The target is general odorant-binding protein 19d-like isoform X1 from the butterfly Colias crocea, and the sequence used here may be a single domain of it. The binder is a minibinder of 83 residues.

Target sequence: MECSGEHSVTSHEVNMMKDHKIPSSDNAKCLLACVFKKVGWIDDKGMFDDESAYQLSLKEFSDDKDKIKNARKLYDLCKKVNEETVNDAEKGCERASLLATCLVNNAAQVILISPLKLTCIGK

Starting binder: GPGEGRYVEAVVFAELFWVVFGLSSPEEEIATAVRALAFFTRDDPEAEKEEARRFLLEYDPPEDRPLVRRLLREGVERERAAQ

In silico complex, binder last:
Amino acid sequence: MECSGEHSVTSHEVNMMKDHKIPSSDNAKCLLACVFKKVGWIDDKGMFDDESAYQLSLKEFSDDKDKIKNARKLYDLCKKVNEETVNDAEKGCERASLLATCLVNNAAQVILISPLKLTCIGK
Amino acid sequence: GPGEGRYVEAVVFAELFWVVFGLSSPEEEIATAVRALAFFTRDDPEAEKEEARRFLLEYDPPEDRPLVRRLLREGVERERAAQ
Repeated sequence: MECSGEHSVTSHEVNMMKDHKIPSSDNAKCLLACVFKKVGWIDDKGMFDDESAYQLSLKEFSDDKDKIKNARKLYDLCKKVNEETVNDAEKGCERASLLATCLVNNAAQVILISPLKLTCIGK
Repeated sequence: GPGEGRYVEAVVFAELFWVVFGLSSPEEEIATAVRALAFFTRDDPEAEKEEARRFLLEYDPPEDRPLVRRLLREGVERERAAQ
């Protein structure tokens, strides 16, 4: 079953997500949860599974150590979504929205503050 | 339709994956989207896989970027050949 079959999103909402903007509708949040559960980023308890996300990153980008390190930092930063109180328990729609928002809002900053780049400046 | 749903799954995930990894090139973005589509359609009948591929290629093409459109078509063709 396709995620959009259970959680109808509009073309505008799809375009928002393609522009790295997270829509606020319940359908969009549940679409994200459905997609994240299929790839293992959200588990069946509705929680962010940062280790599963990291293993997918290793599988897809094994040759780029900087990208892997930045991804790990971003997943570590966004583990905080597991501490948030949500109203939908194991459905994970609210937490998926929090996760997507955290990733989008923090990704550029993590890339710019790469430890390998910063260590070249000296103490 | 089912192909449109698979397209949505694939592009939503690929864009977030793109953001996480700071992908800096159209080639990387396209490869990610094509692999995501292959993943989400992996258990579908061939006719539904083809519908999803059509959505990826035609319904939402990259704006006025012939290189990106060509890379997208080539990527889809490689995945089709790989079964």

The site is mostly helical. Its greasy stretch includes the target's V35, F36, V39, W41, L56, F61, L74, Y75 and L103, and its polar residues include K18, H20, K38, S57, E60 and K67. The starting binder laid its first helix along this surface, while its second helix reached the target through R35, F39 and F40.

All structures and all changes in binding described here were computed, and none was checked by experiment. Each variant was built on the running best and compared with it.

## Variant 1: E48R

E48R made a much poorer predicted binder and was dropped. The binder's E48, in helix 3, had no lasting contact with the target, and with arginine there the complex could not be modelled with confidence. Reversing a charge can upset a small protein's own fold, but the contacts did not explain this result.

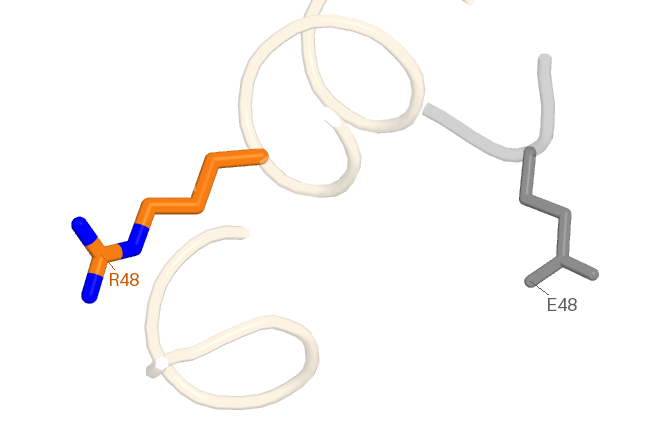
E48R, laid onto the earlier design's pose, with the old side chain gray and the new one orange; target residues, blue in these close-ups, are too distant to appear here. Dashes in these pictures mark polar contacts in a single prediction; the text goes by what most predictions agree on, which may be fewer bonds.

## Variant 2: W18F

W18F was predicted to bind far worse than the starting design. The tryptophan, in the binder's helix 1, had rested against the target's H20. Phenylalanine is still aromatic, but smaller and without the ring NH. The variant gave no reliable pose, so the cause remained unclear.

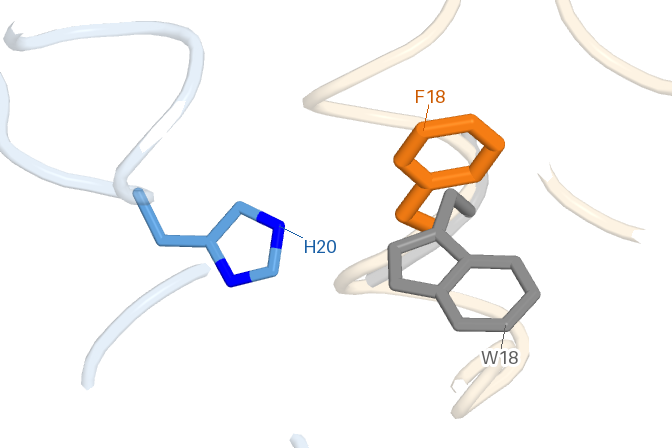
W18F beside the target's H20.

## Variant 3: F21H

F21H was predicted to be beneficial and became the running best. Late in the binder's helix 1, phenylalanine had sat among the target's S57, F61, K67 and A71. Histidine kept those neighbors and added a hydrogen bond to S57. A ring that can both stack and hydrogen-bond plausibly suited this partly polar spot. Elsewhere, the binder's L16 gained contact with the target's W41, and F13 lost the target's V35.

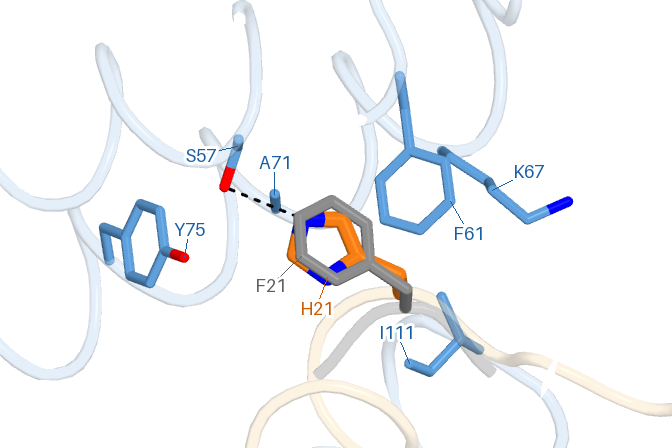
F21H among the target's S57, F61, K67 and A71.

## Variant 4: L16I

With L16I, the design ranked far lower, and leucine stayed. From the middle of the binder's helix 1, it had reached the target's F36, W41 and A100. Isoleucine, which branches closer to the backbone, retained only F36. The lost packing may have mattered in this background, though it need not be the whole explanation.

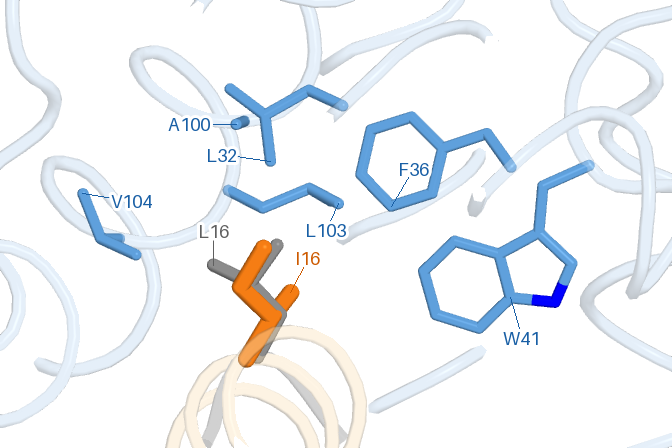
L16I near the target's F36, W41 and A100.

## Variant 5: E4A + F17M + R35Q + Y59E

E4A + F17M + R35Q + Y59E was predicted to bind much more weakly and was discarded. In the binder's helix 1, F17 had nestled against the target's W41, L56, E60 and F61, whereas methionine held only W41 and E60. In helix 2, glutamine still touched the target's E60 but, being uncharged, lost arginine's salt bridge. Binder positions 4 and 59 stayed clear of the target. Either the lost ring or the lost charge could have hurt.

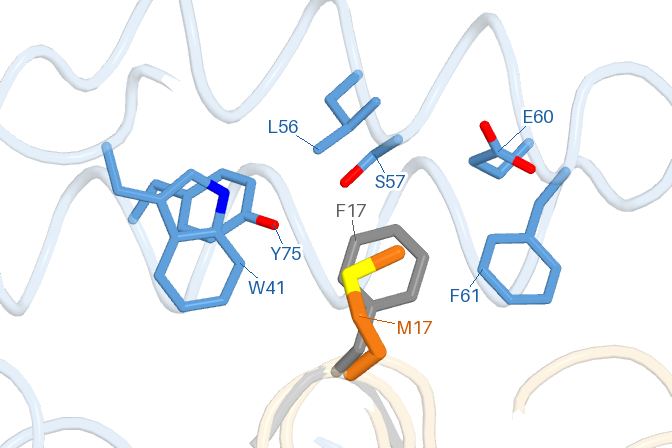
F17M against the target's W41, L56, E60 and F61.

## Variant 6: L16I + E29K + Y59H + D60N

L16I + E29K + Y59H + D60N gave a better predicted binder, and all four swaps joined the running best. The binder's I16 again touched only the target's F36. K29 in helix 2 and N60 in a loop made no stable contact, and H59 in helix 3 just grazed the target's K18. The binder's F13 picked up the target's V35 and F36.

Since L16I alone had fared badly, its companions evidently changed the outcome. They made the binder less negative, but neither that shift nor any single swap could be credited.

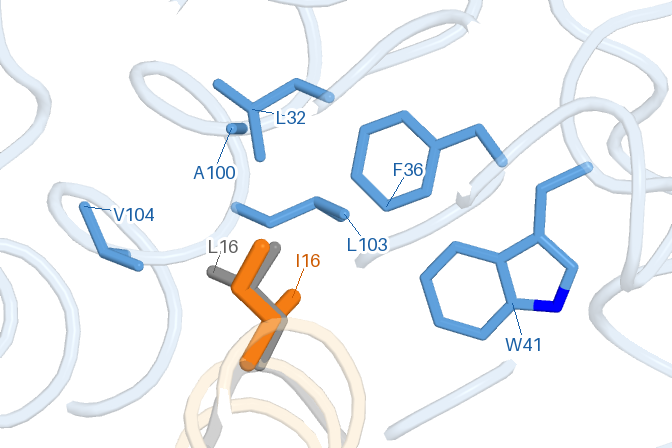
L16I, as part of the combined variant, near the target's F36, W41 and A100.

## Variant 7: R6Y

R6Y was predicted to be neutral and was not kept. Early in the binder's helix 1, arginine had stood near the like-charged K38 of the target. Tyrosine removed that pairing, leaned on the target's M1 and E2, and hydrogen-bonded to the M1 backbone. Contacts with a chain end, which is often mobile, may be worth little.

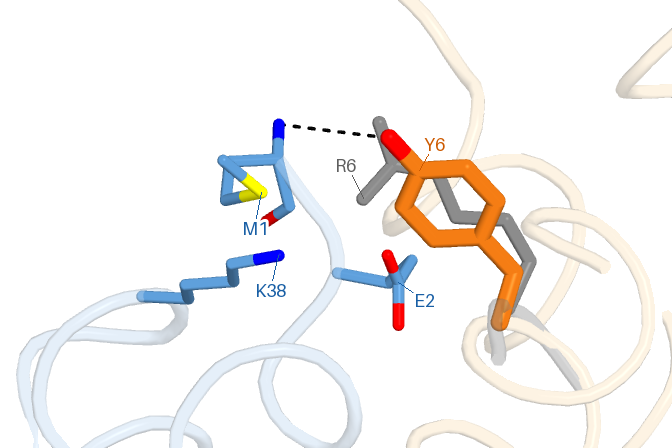
R6Y with the target's M1, E2 and K38.

## Variant 8: G1L

G1L left the ranking about where it was, so glycine remained. The binder's first residue had only brushed the target's E2, and leucine found no consistent partner. The added hydrophobic side chain apparently had nowhere to bury itself.

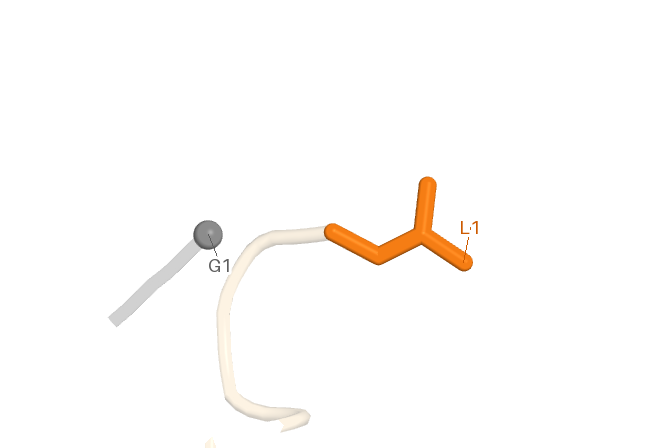
G1L, with no target residue near enough to be drawn.

## Variant 9: F39S

F39S was predicted to be deleterious and was set aside. In the binder's helix 2, phenylalanine had covered the target's K38 and V39, and serine reached neither. Lysine's long carbon stem and valine together offer a nonpolar surface, which a short polar side chain probably left exposed.

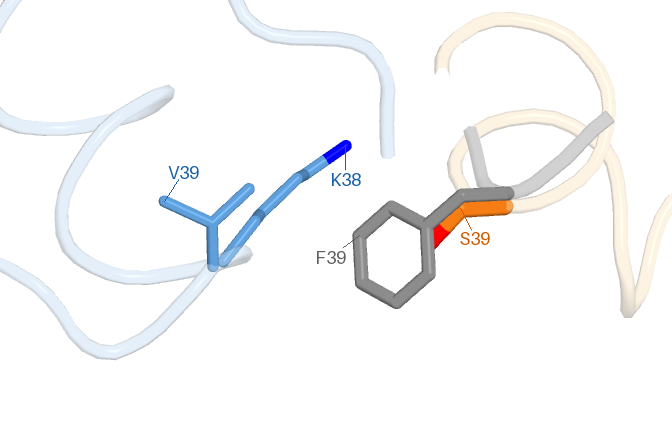
F39S opposite the target's K38 and V39.

## Variant 10: E15K + V20T + H21M + L23E

E15K + V20T + H21M + L23E was predicted to bind about as well as the running best, which stood. In helix 1, the binder's K15 stayed against the target's K18 and hydrogen-bonded to H20 through backbone. T20 kept the target's Y75 but lost A71, L74 and L103, while M21 kept F61 but lost the S57 hydrogen bond. In the following loop, E23 let go of the target's F61 and only skimmed K67.

New contacts from the binder's V19 to the target's L103 and A107 may have compensated. In this combination, at least, the S57 bond was dispensable.

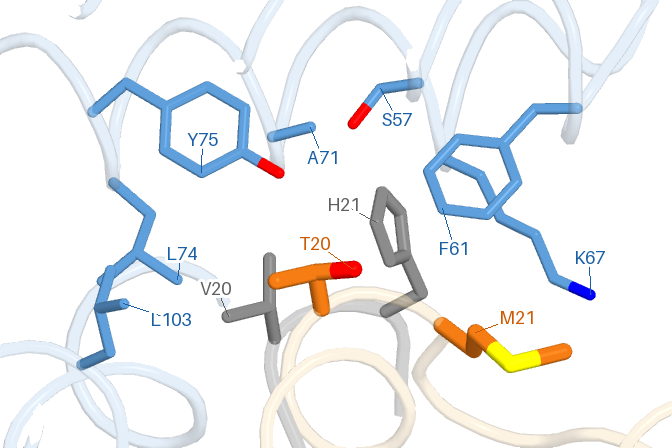
V20T and H21M near the target's S57, F61, A71, L74, Y75 and L103.

## Variant 11: I16W

I16W made no real difference to predicted binding and was not adopted. Where the binder's isoleucine had touched the target's F36, tryptophan spread across M17, H20, I22, W41, A100, L103 and V104 and hydrogen-bonded to the A100 backbone. Meanwhile, the binder's F13 lost the target's V35 and F36. There was room for a large ring, but its gains may have been offset next door.

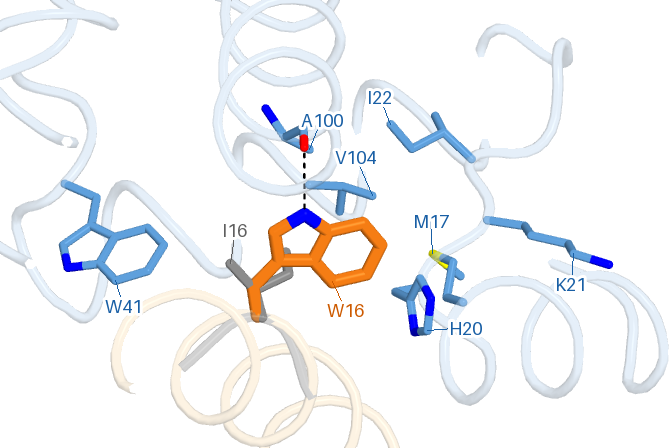
I16W among the target's M17, H20, I22, W41, A100 and V104.

## Variant 12: H59R

H59R ranked level with the running best, and histidine stayed. From the binder's helix 3, both side chains made only glancing contact with the target's K18. The position seemed too peripheral for the added positive charge to matter.

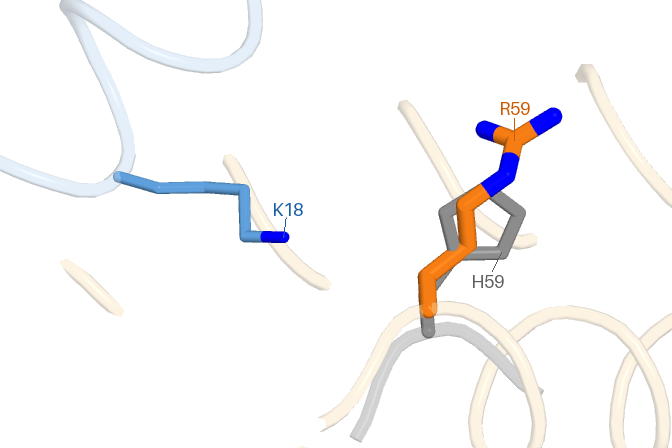
H59R near the target's K18.

## Variant 13: W18D

W18D was predicted to bind more tightly and became the running best. By now the binder's W18 no longer held a steady contact with the target, and aspartate made none either. Elsewhere, the binder's R6 regained the target's E2, while E28 lost a salt bridge to the target's K67.

Replacing an idle hydrophobic ring with a water-friendly side chain may have helped, but the contacts offered no clear reason. Simply shrinking the residue was no general rule, since W18F had done badly in the starting background.

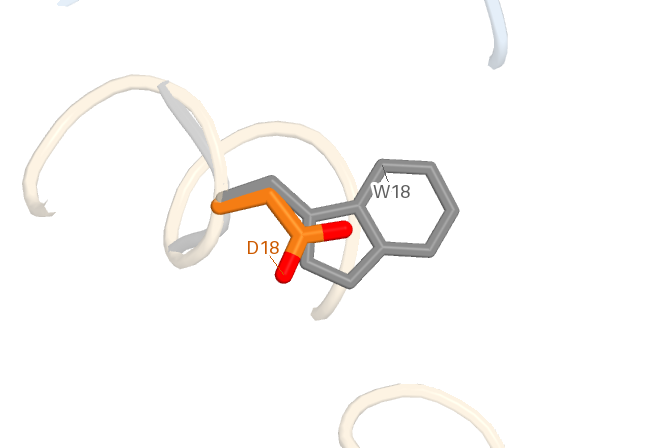
W18D, with no target residue within drawing range.

## Variant 14: F13G + L23I + R35K + F39L

F13G + L23I + R35K + F39L was a poorer predicted binder and was dropped. The binder's F13, in helix 1, had spanned the target's V35, F36, V39, W41 and L56; glycine left just a faint contact with V35. L39 lost the target's K38 and scarcely reached V39. The other swaps preserved their roles, I23 against the target's F61 and K67, and K35 in a salt bridge with E60. Removing the F13 ring for helix-weakening glycine was the likeliest cause, though it was not tested alone.

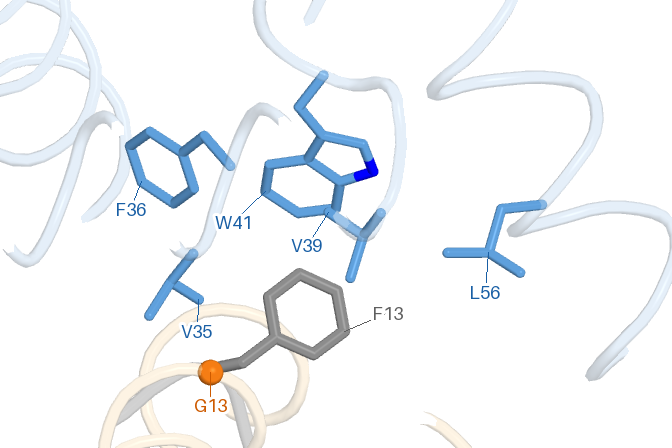
F13G facing the target's V35, F36, V39, W41 and L56.

## Variant 15: V20T

Predicted binding was essentially unchanged by V20T, and valine was retained. The binder's V20 had met the target's L74, Y75 and L103, and threonine kept L74 and Y75. The two side chains have nearly the same shape, which probably explains why a hydroxyl was tolerated.

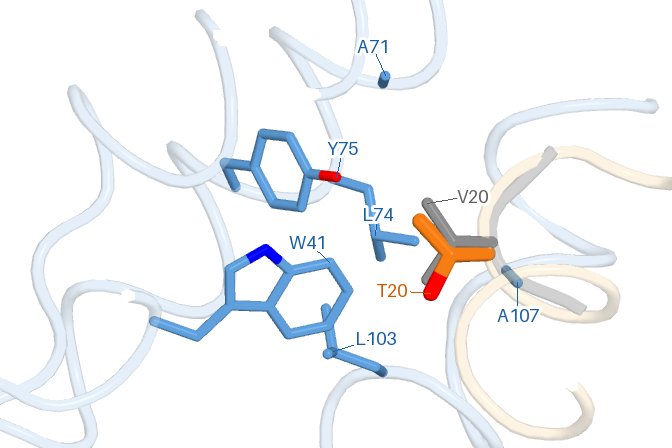
V20T beside the target's L74, Y75 and L103.

## Variant 16: F39Y

F39Y ranked neither higher nor lower and was not carried forward. The binder's tyrosine covered the target's K38 and V39 as phenylalanine had, and added a hydrogen bond to the K38 backbone. Such a bond often just replaces one to water, so the coverage was probably what counted.

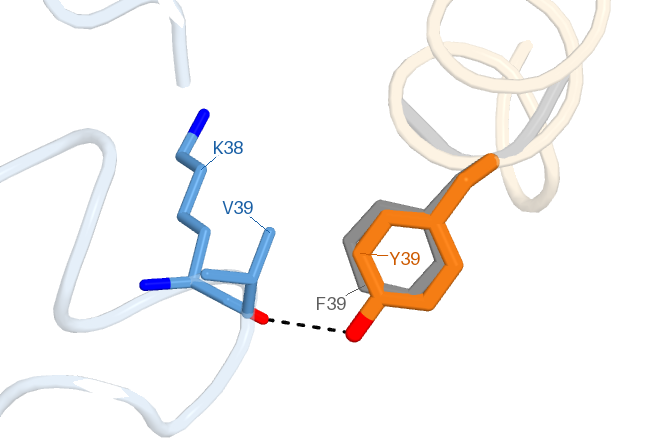
F39Y against the target's K38 and V39.

## Variant 17: F13L + E15T + F39A + F40L

F13L + E15T + F39A + F40L was predicted to be strongly deleterious and was discarded. Of the binder's broad F13 footprint, leucine kept only the target's V39. T15 lost the target's K18 and D19 and traded the H20 hydrogen bond for one to the M17 backbone. In helix 2, A39 lost contact altogether, and L40 only grazed the target's K38, where F40 had covered V35, K38 and V39. Stripping these rings from the same patch likely drove the loss, but their shares could not be separated.

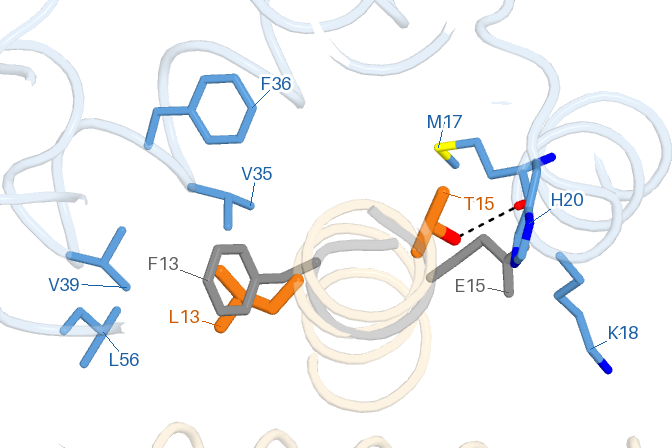
E15T and F13L with the target's M17, K18, H20, V35, F36, V39 and L56.

## Variant 18: F39M

The prediction for F39M was neutral, leaving the running best in place. The binder's methionine gave up the target's K38 but stayed on V39. Taken with the serine and tyrosine results, this suggested that the position needed nonpolar reach more than a ring.

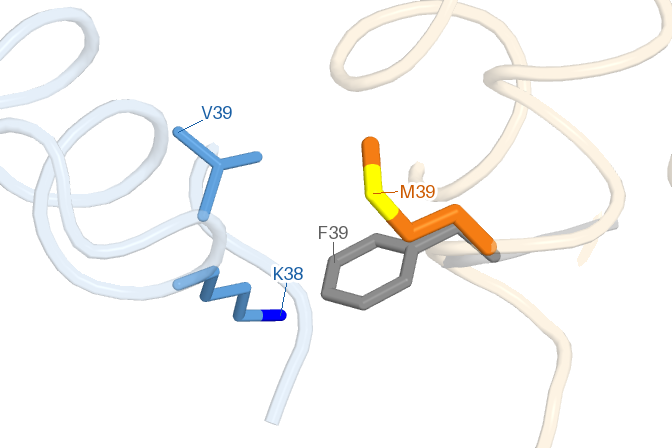
F39M next to the target's K38 and V39.

## Variant 19: V11T + F17M + H21Y + F40L

V11T + F17M + H21Y + F40L was predicted to bind worse and was not kept. In the binder's helix 1, T11 still met the target's K18, while M17 held W41 and F61 but lost L56 and E60. Y21 hydrogen-bonded to the target's S57 backbone and touched F61, S62, K67 and A71. L40 kept the target's K38 but lost V35 and V39. Thinner packing at binder positions 17 and 40 may have outweighed the tyrosine's wider reach.

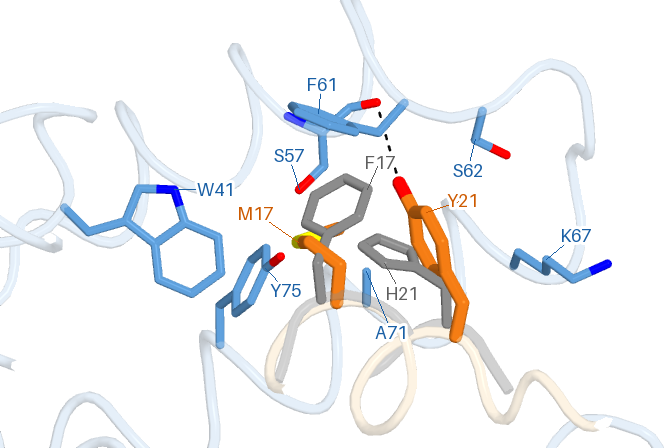
H21Y and F17M near the target's W41, S57, F61, S62, K67 and A71.

## What this target wants

The overall best was variant 13, carrying L16I + W18D + F21H + E29K + Y59H + D60N. It ranked far higher than the start, with a confidently predicted interface.

Final binder: GPGEGRYVEAVVFAEIFDVVHGLSSPEEKIATAVRALAFFTRDDPEAEKEEARRFLLEHNPPEDRPLVRRLLREGVERERAAQ

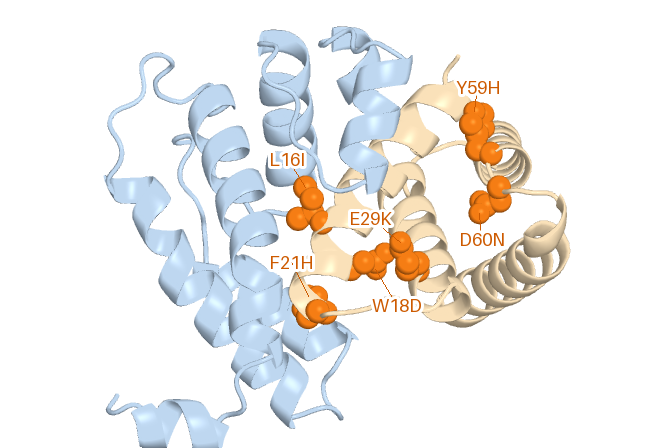
The whole final complex, with the target pale blue, the binder pale orange and the side chains that differ from the start as orange spheres.

The predictions favored large nonpolar side chains over the target's V35, F36, V39, W41, L56 and F61, supplied by the binder's F13, F17 and F40. Every variant that replaced one of these ranked lower, although always alongside other swaps. Binder position 39 needed enough reach to cover the target's V39, and phenylalanine, tyrosine or methionine all served.

Histidine was favored over phenylalanine at binder position 21, beside the target's S57, and aspartate over tryptophan at position 18. Position 20 accepted valine or threonine. Position 16 held a hydrophobic residue throughout, with the outcome depending on the surrounding sequence. The best design also retained salt bridges from its E9 and R35 to the target's K38 and E60, and hydrogen bonds from its Y7 and E15 to the target's K18 and H20, though none was tested in isolation.

The predictions argued against shrinking the binder's central phenylalanines, putting serine at position 39, or assuming that a charge reversal away from the interface, such as E48R, is harmless. Extra contacts at binder positions 6, 16 and 39 brought no predicted gain, so keeping the hydrophobic patch covered looked more useful than simply touching more of the target.